A minibinder against an ArnR1-like winged helix-turn-helix protein

The target was an ArnR1-like winged helix-turn-helix domain-containing protein from a Nitrososphaerota archaeon, possibly a single domain of it.

Target sequence: MIRRSKLEVFMDIMKVVAEEREMRRTRIMYKANLAWKVLNEALDSMEKRGMLQSEETPSGVFVKLTPTGKEILDRFCEVESVFVERTDAAIQLMYPTTKMNALR

Starting design, 84 residues: DEEEEEEKIKKEVIKELVKKLKIMAKKLKEIYKLMSGGDEDNYDKFKEYLSDKLEKKIKNIKDIESLLKAEVELRQALEKFLKL

A model of the two together, with the target as the first chain:
């Protein structure tokens, strides 16, 4: 895929922010591999939905997941697990047991 | 004999994939509710859309390609209803 969907971008951002308690926008941009405009549009949309929030500190403005955001991320990781298992099953059907053994 | 065993394996995998599609649909409904801020009317519409789409796909399942397309369509329905 040349371009991630908006939902995929949201999930990538949430995964990145979850790595640390809070994170600056520029660090999120680099770790999620996003253009600055795309990142800020996504962050604004996600904040409006209550998925994350900006926190002002003496050292600057940081982004962190809300409790709702953590729950959403957990549900998506569960969905992704179903996705992976489904792909593996489809591969097994396309390569019957006899052919699978030959590939090993 | 090998062809019969292979066909039985295919049917079992398709059956398992249908179960996983139903689980996926249930979790997508949960995600929608969390991301939409609890809009009950749109949530009911999303639930109905997913259930109808899933039922139609399961009824016409012929091969793995159809199952994979159903998975993509369910995910895209979530994005559409969230207006992403």
């Amino acid at each position: 895929m040349i371009r991630r969907s908006k939902l995929e971008v949201f999930m990538d951002i949430m995964k990145v922010v979850a790595e640390e308690r809070e994170m600056r926008r520029t660090r999120i941009m680099y770790k999620a591999n996003l253009a600055w405009k795309v990142l800020n549009e996504a962050l604004d949309s996600m904040e409006k939905r209550g998925m994350l929030q900006s926190e002002e500190t003496p050292s600057g403005v940081f982004v962190k997941l809300t409790p709702t955001g953590k729950e959403i991320l957990d549900r998506f990781c569960e969905v992704e697990s179903v996705f992976v298992e489904r792909t593996d099953a489809a591969i097994q059907l396309m390569y019957p047991t006899t052919k699978m053994n030959a590939l090993r | 004999d090998e062809e019969e065993e292979e066909e039985k394996i295919k049917k079992e995998v398709i059956k398992e994939l249908v179960k996983k599609l139903k689980i996926m649909a249930k979790k997508l409904k949960e995600i929608y509710k969390l991301m939409s801020g609890g809009d009950e009317d749109n949530y009911d519409k999303f639930k109905e859309y997913l259930s109808d789409k899933l039922e139609k796909k399961i009824k016409n399942i012929k091969d793995i390609e159809s199952l994979l397309k159903a998975e993509v369509e369910l995910r895209q329905a979530l994005e559409k209803f969230l207006k992403l």

The starting design met the target with its first and third helices. Along helix 1, binder M24, K27, I31 and L34 followed the target stretch from E71 to F83, with K27 forming a salt bridge to target E78. Binder M35 lay against target L7, F10, M51 and I72. Binder L78, E79 and the terminal L84 gathered around target L7, while at the far end binder K10 and I64 reached target L93.

All structures and outcomes here were computed, and none was confirmed by experiment. Each step altered the best design so far, called the reference, and was compared with it. Changes always name binder residues.

1. L21→Y and K27→W together made the design less likely to bind, by the model. Position 21 had no steady target contact with either side chain. W27 still lay against target E78 and V79 but could not form the lysine's salt bridge to E78. That loss may have contributed, though the two changes were not tested apart, and neither was kept.

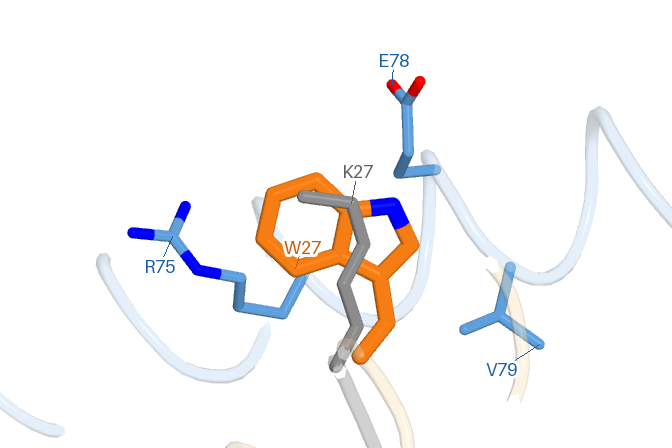
K27→W beside target R75, E78 and V79, with the old side chain gray, the new one orange and target residues blue. The close-ups each come from a single predicted structure, whose polar contacts are dashed; the text counts only contacts that most of the models share.

2. With K10→M and L84→H, predicted binding became far less likely, and the reference stood. Binder K10 had rested on target L93, and L84 on target K6, L7 and F10. The model could not place the variant with confidence, so its contacts were unknown. A more polar histidine might suit the leucine's largely hydrophobic site poorly, but either change could have been responsible.

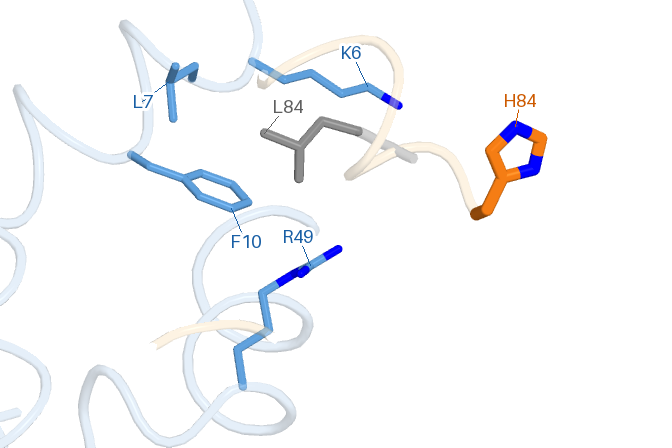
L84→H, overlaid on the reference pose, with target K6, L7, F10 and R49.

3. I31→F left the design much less likely to bind in the model and was discarded. The isoleucine, in helix 1, had packed against target R75 and F76; the phenylalanine also reached target L7, M11 and I72. However, the pose moved, and binder L17, K20 and M24 lost contacts with target R86, V82 and V79, respectively. The ring probably needed more room than the site offered, gaining local contact at the expense of the helix's fit.

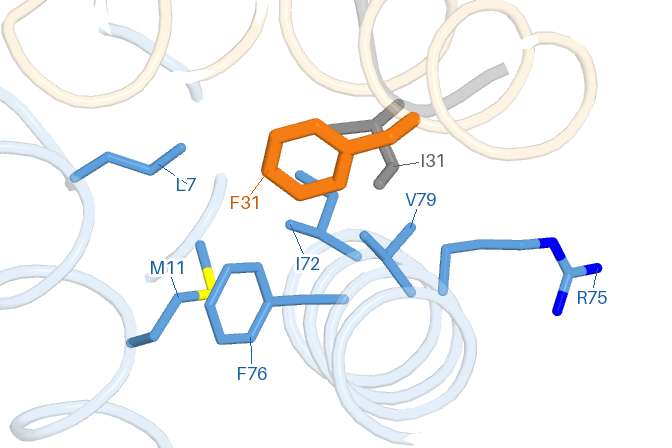
I31→F among target L7, M11, I72, R75, F76 and V79.

4. The pair L68→D and L78→W sharply lowered the modelled likelihood of binding and was dropped. In helix 3, L68 had only grazed target A90, whereas L78 had sat against target L7 and F76. No reliable pose emerged. Crowding by the tryptophan and the new charge at position 68 were both plausible causes.

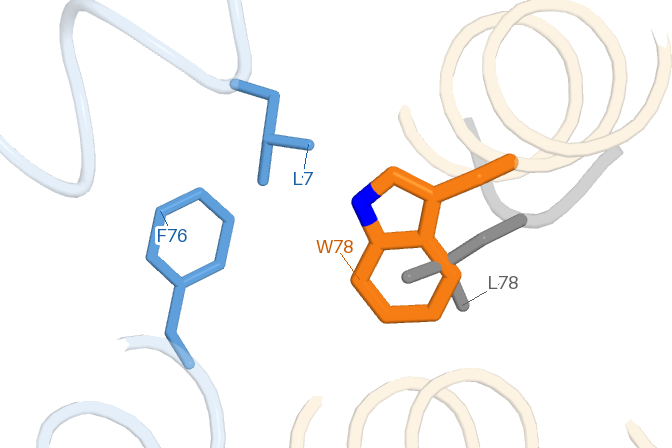
L78→W with target L7 and F76.

5. After E16→I and I64→M, the model rated the design more likely to bind, and it became the reference. Binder E16 had made no steady contact, while I16 brushed target R86 and L93. Position 64 moved from target A90 and L93 to F83 and T87, where a flexible methionine could plausibly fit against the aromatic ring. The pose shifted too, bringing binder I23 onto target V82 and parting binder L17 from target R86 and binder L78 from target F76. The gain could not be assigned to either change alone.

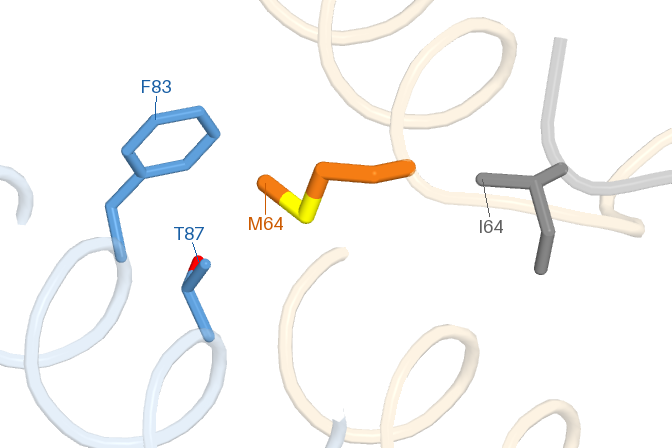
I64→M with target F83 and T87, the earlier binder overlaid on the new pose.

6. Combining R75→Q with L82→M made binding far less likely, according to the model, and both were set aside. Binder R75 had formed a salt bridge with target E8, and L82 a backbone hydrogen bond with target R49. The variant's placement was too uncertain to read. Glutamine could not supply the charge for that bridge, a possible cause, although an effect of the methionine could not be excluded.

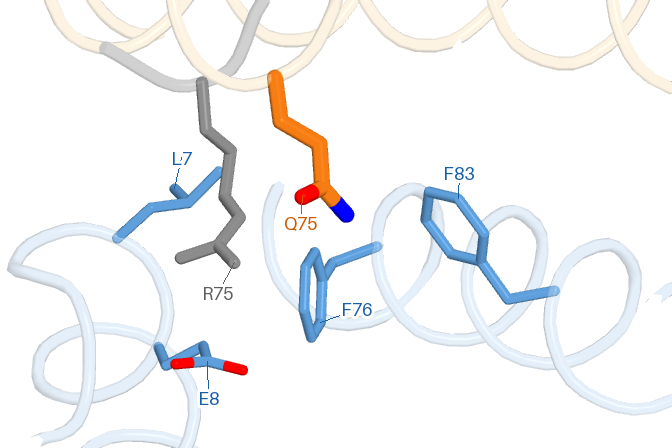
Binder R75→Q near target L7, E8, F76 and F83.

7. K20→R gave a design that was less likely to bind, by the model, so the lysine stayed. Both side chains reached from helix 1 to hydrogen-bond with the backbone of target V82 and F83. The lysine packed on target V82 and R86, the arginine on V82 and F83. Such similar contacts did not clearly explain the decline.

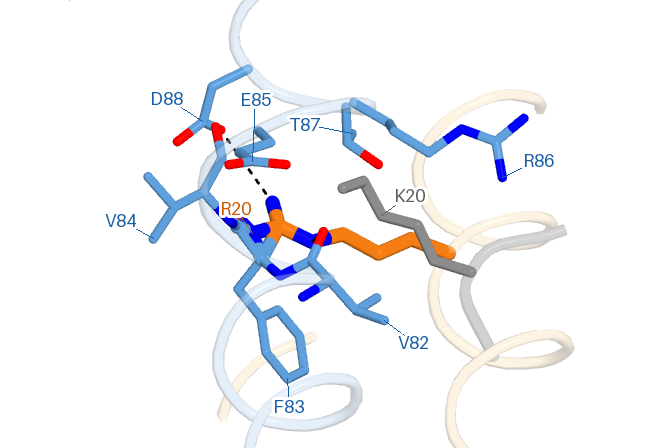
K20→R beside the target segment from V82 to D88.

8. When K20→D was paired with L84→E, the predicted likelihood of binding fell, and neither was retained. D20 gained a salt bridge to target R86 but gave up the lysine's hydrogen bonds to the target backbone. E84 no longer held target K6, L7 and F10, and in the shifted pose binder M35 also left L7 and F10. The new ion pair apparently did not make up for the lost hydrogen bonds and hydrophobic packing.

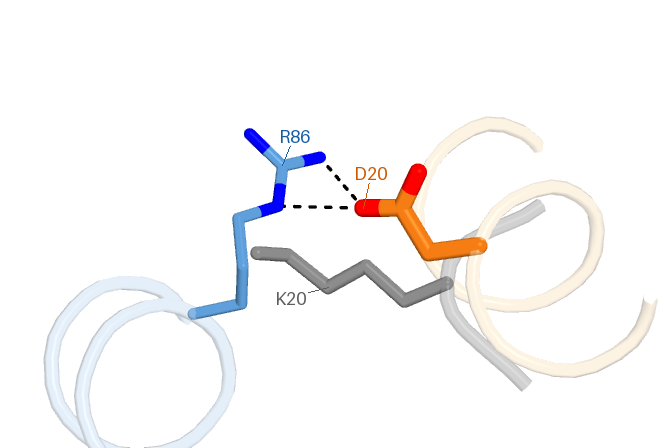
K20→D with target R86, the earlier binder overlaid on the new pose.

9. E12→Y left the design about as likely to bind as before, by the model, and was not adopted. The glutamate, early in helix 1, had no steady partner, and the tyrosine lay against target L93. This added contact may have been too peripheral to matter.

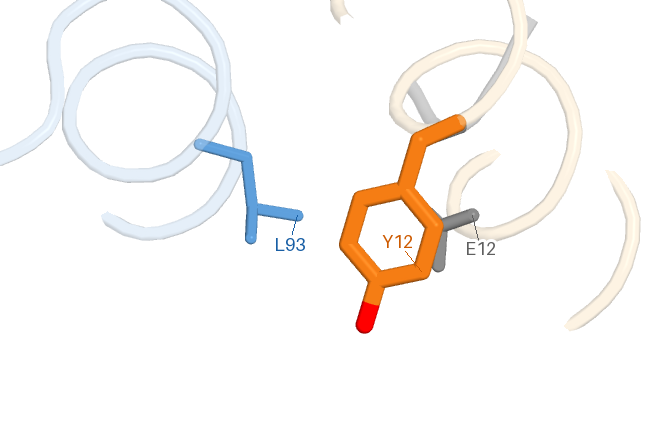
E12→Y with target L93.

10. The model judged a variant carrying I31→A and Y49→I far less likely to bind, leaving the reference in place. Binder Y49, in helix 2, had made no lasting target contact, while I31 had covered target R75 and F76. With no dependable pose, the cause could only be inferred. Alanine may have left a gap over F76, or replacing the tyrosine may have disturbed the binder's own fold.

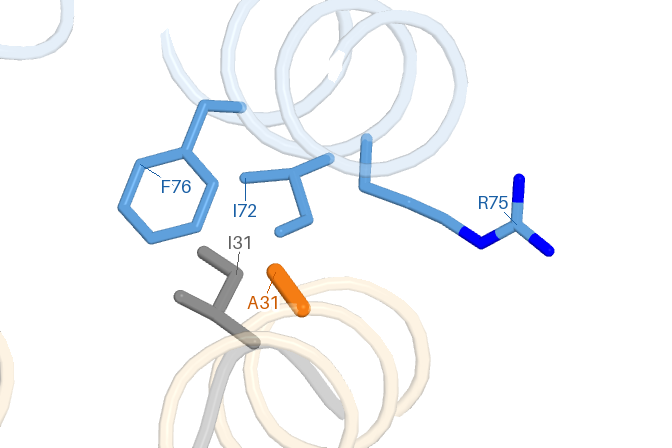
I31→A with target I72, R75 and F76.

11. K27→Y together with I31→A also made predicted binding much less likely and was rejected. Binder K27 had packed on target E78 and V79 and paired with the charge of E78, though it also lay near the like charge of target R75. Again the model found no trustworthy placement. The alanine shared with step 10 was the natural suspect, although it was never tested alone. Taken with step 3, this suggested that position 31 needed a side chain of intermediate size.

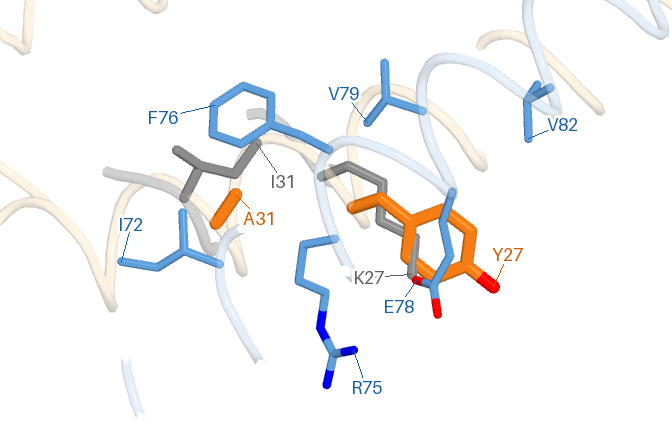
K27→Y and I31→A with target I72, R75, F76, E78, V79 and V82.

12. On its own, R75→E made the design less likely to bind in the model, and the arginine was kept. The salt bridge to target E8 disappeared, and the glutamate only skimmed target F76 and V79. Binder I9 gained contact with target M94, while binder I23 lost target V82. Consistent with step 6, position 75 seemed to be best served by a positive charge facing E8.

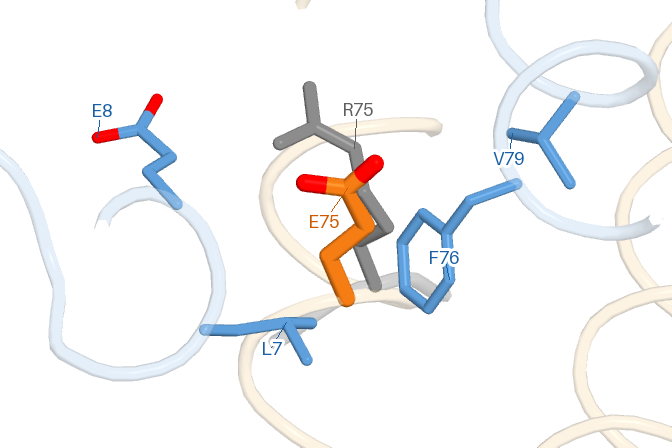
Binder R75→E near target L7, E8, F76 and V79.

13. Binding was predicted to be less likely with E79→R, which was not carried forward. The glutamate, in helix 3, had hydrogen-bonded to target S5 and packed on L7; the arginine touched both without the hydrogen bond. Binder R75 also lost its bridge to target E8, and binder M35 its contact with target F10. A second arginine one turn from binder R75 may have unsettled this polar network.

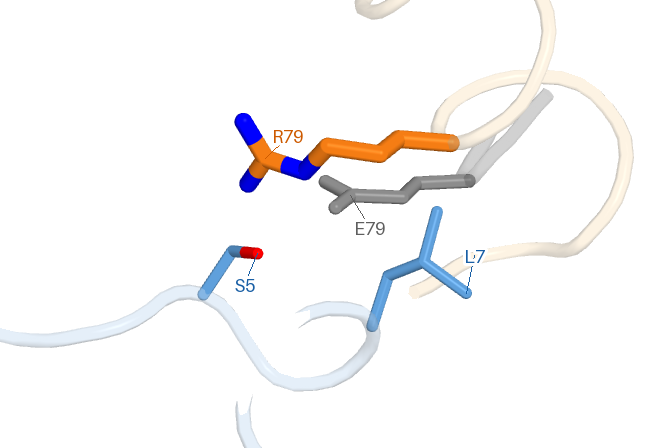
E79→R with target S5 and L7.

14. L28→Y made the design more likely to bind, by the model, and entered the reference. The leucine, midway along helix 1, had made no steady contact, whereas the tyrosine reached target F76 and V79. Covering this hydrophobic patch probably outweighed the accompanying costs: binder M35 lost its backbone hydrogen bond to target R49, and binder E30 came near the like charge of target E78.

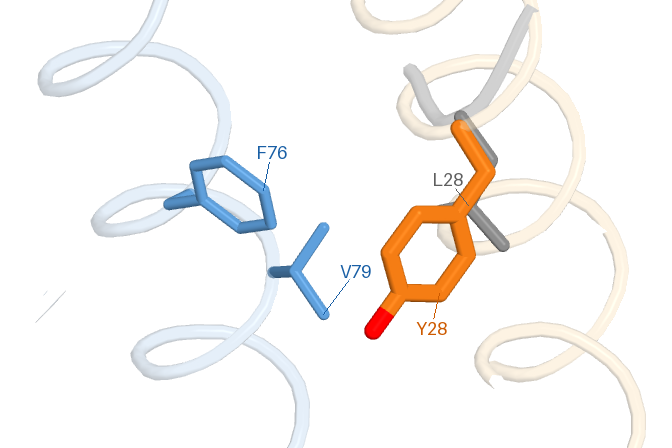
L28→Y with target F76 and V79.

15. With K53→I and L68→R, the modelled likelihood of binding rose, and both joined the reference. Position 53, in helix 2, stayed clear of the target. R68 packed on target F83 as the leucine had, something an arginine's long side chain allows. Binder M35 regained its hydrogen bond to target R49, and binder E30 moved away from target E78 and stopped packing on target R75. These indirect adjustments may have helped, but the changed residues' own contacts did not explain the gain.

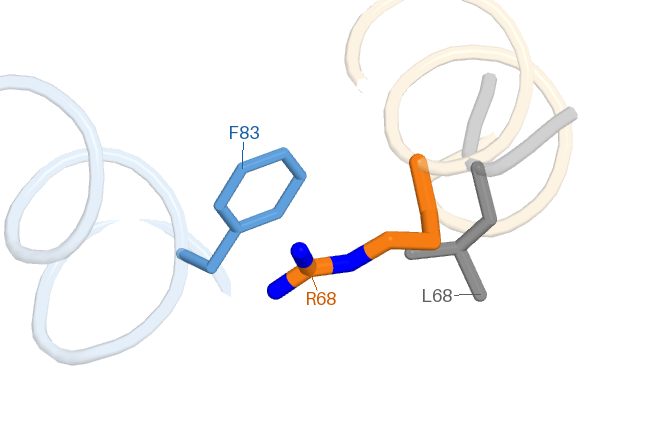
L68→R with target F83.

16. M24→I made no appreciable difference to how likely the design was to bind in the model, so methionine remained. Both side chains packed against target V79, V82 and F83. This patch appeared to accept either a flexible or a branched hydrophobic residue of similar size.

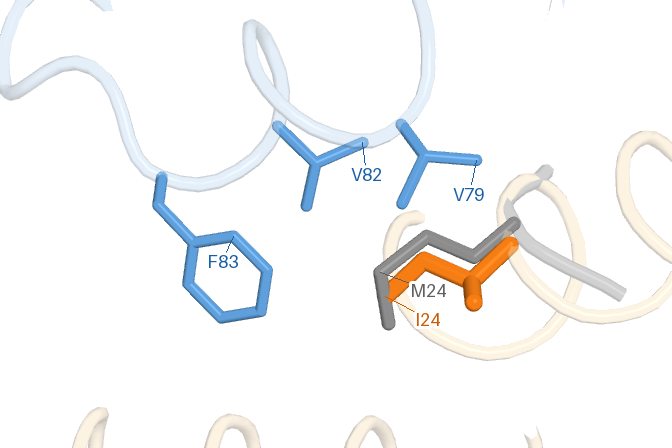
M24→I with target V79, V82 and F83.

17. The changes K27→L and Y28→M left the predicted likelihood of binding roughly level and were not taken up. L27 lacked the salt bridge to target E78 but packed on target R75, E78 and V79. M28 kept target V79 and lost F76, while binder I9 and E30 picked up target L93 and R75, respectively. New packing may have offset the losses. The bridge was evidently dispensable in this setting, which cautioned against blaming it alone for steps 1 and 11.

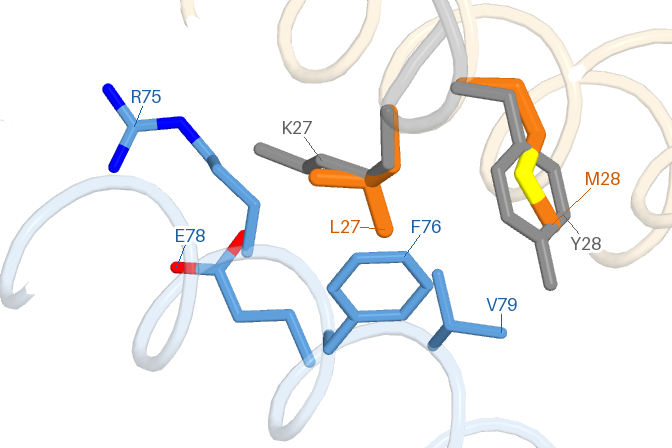
K27→L and Y28→M with target R75, F76, E78 and V79.

18. L78→D made the design far less likely to bind, by the model, and the leucine was retained. It had packed on target L7. The aspartate touched target K6 and L7 and hydrogen-bonded to S5 and to the backbone of K6 and L7. Yet the pose shifted, costing binder K20 its hydrogen bond to target V82, L34 its contact with target T68, and M64 its contact with target F83. The new polar bonds probably came at the price of burying a charge and displacing the rest of the interface.

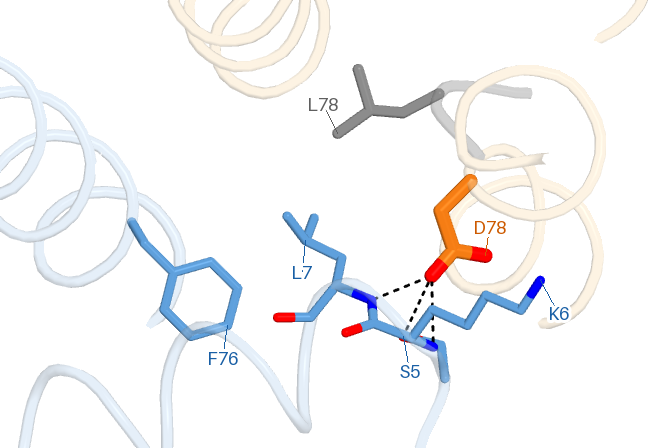
L78→D with target S5, K6, L7 and F76.

The best design was the reference from step 15, carrying E16→I, L28→Y, K53→I, I64→M and L68→R. The model placed it confidently and rated it far more likely to bind than the starting design.

Final design: DEEEEEEKIKKEVIKILVKKLKIMAKKYKEIYKLMSGGDEDNYDKFKEYLSDILEKKIKNIKDMESLRKAEVELRQALEKFLKL

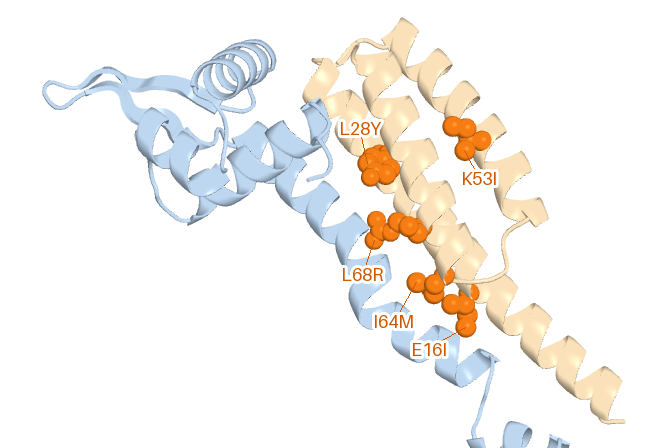
The final complex, with the target pale blue, the binder pale orange and side chains that differ from the start as orange spheres.

Overall, the predictions favored close hydrophobic cover of two adjoining target surfaces. Along target I72, F76, V79, V82 and F83, they favored methionine or isoleucine at binder position 24, tyrosine over leucine at 28, and a medium-sized isoleucine at 31, with binder L34, M64 and R68 extending the cover. Around target L7 and F10, binder M35, L78 and L84 supplied nonpolar packing, though position 35 was never varied and 84 only alongside other changes.

Among polar contacts, the predictions favored binder K20 at the target backbone near V82, binder R75 opposite target E8, and binder E79 at target S5. Position 27 accepted lysine or, together with M28, leucine. They argued against phenylalanine at 31, aspartate at 78 and charge reversals at 75 or 79. With less certainty, since the changes came in pairs, they also disfavored alanine at 31, aromatics at 27, tryptophan at 78 and polar residues at 84. Extra local contacts were no advantage in the model when they pulled the binder away from its other anchors.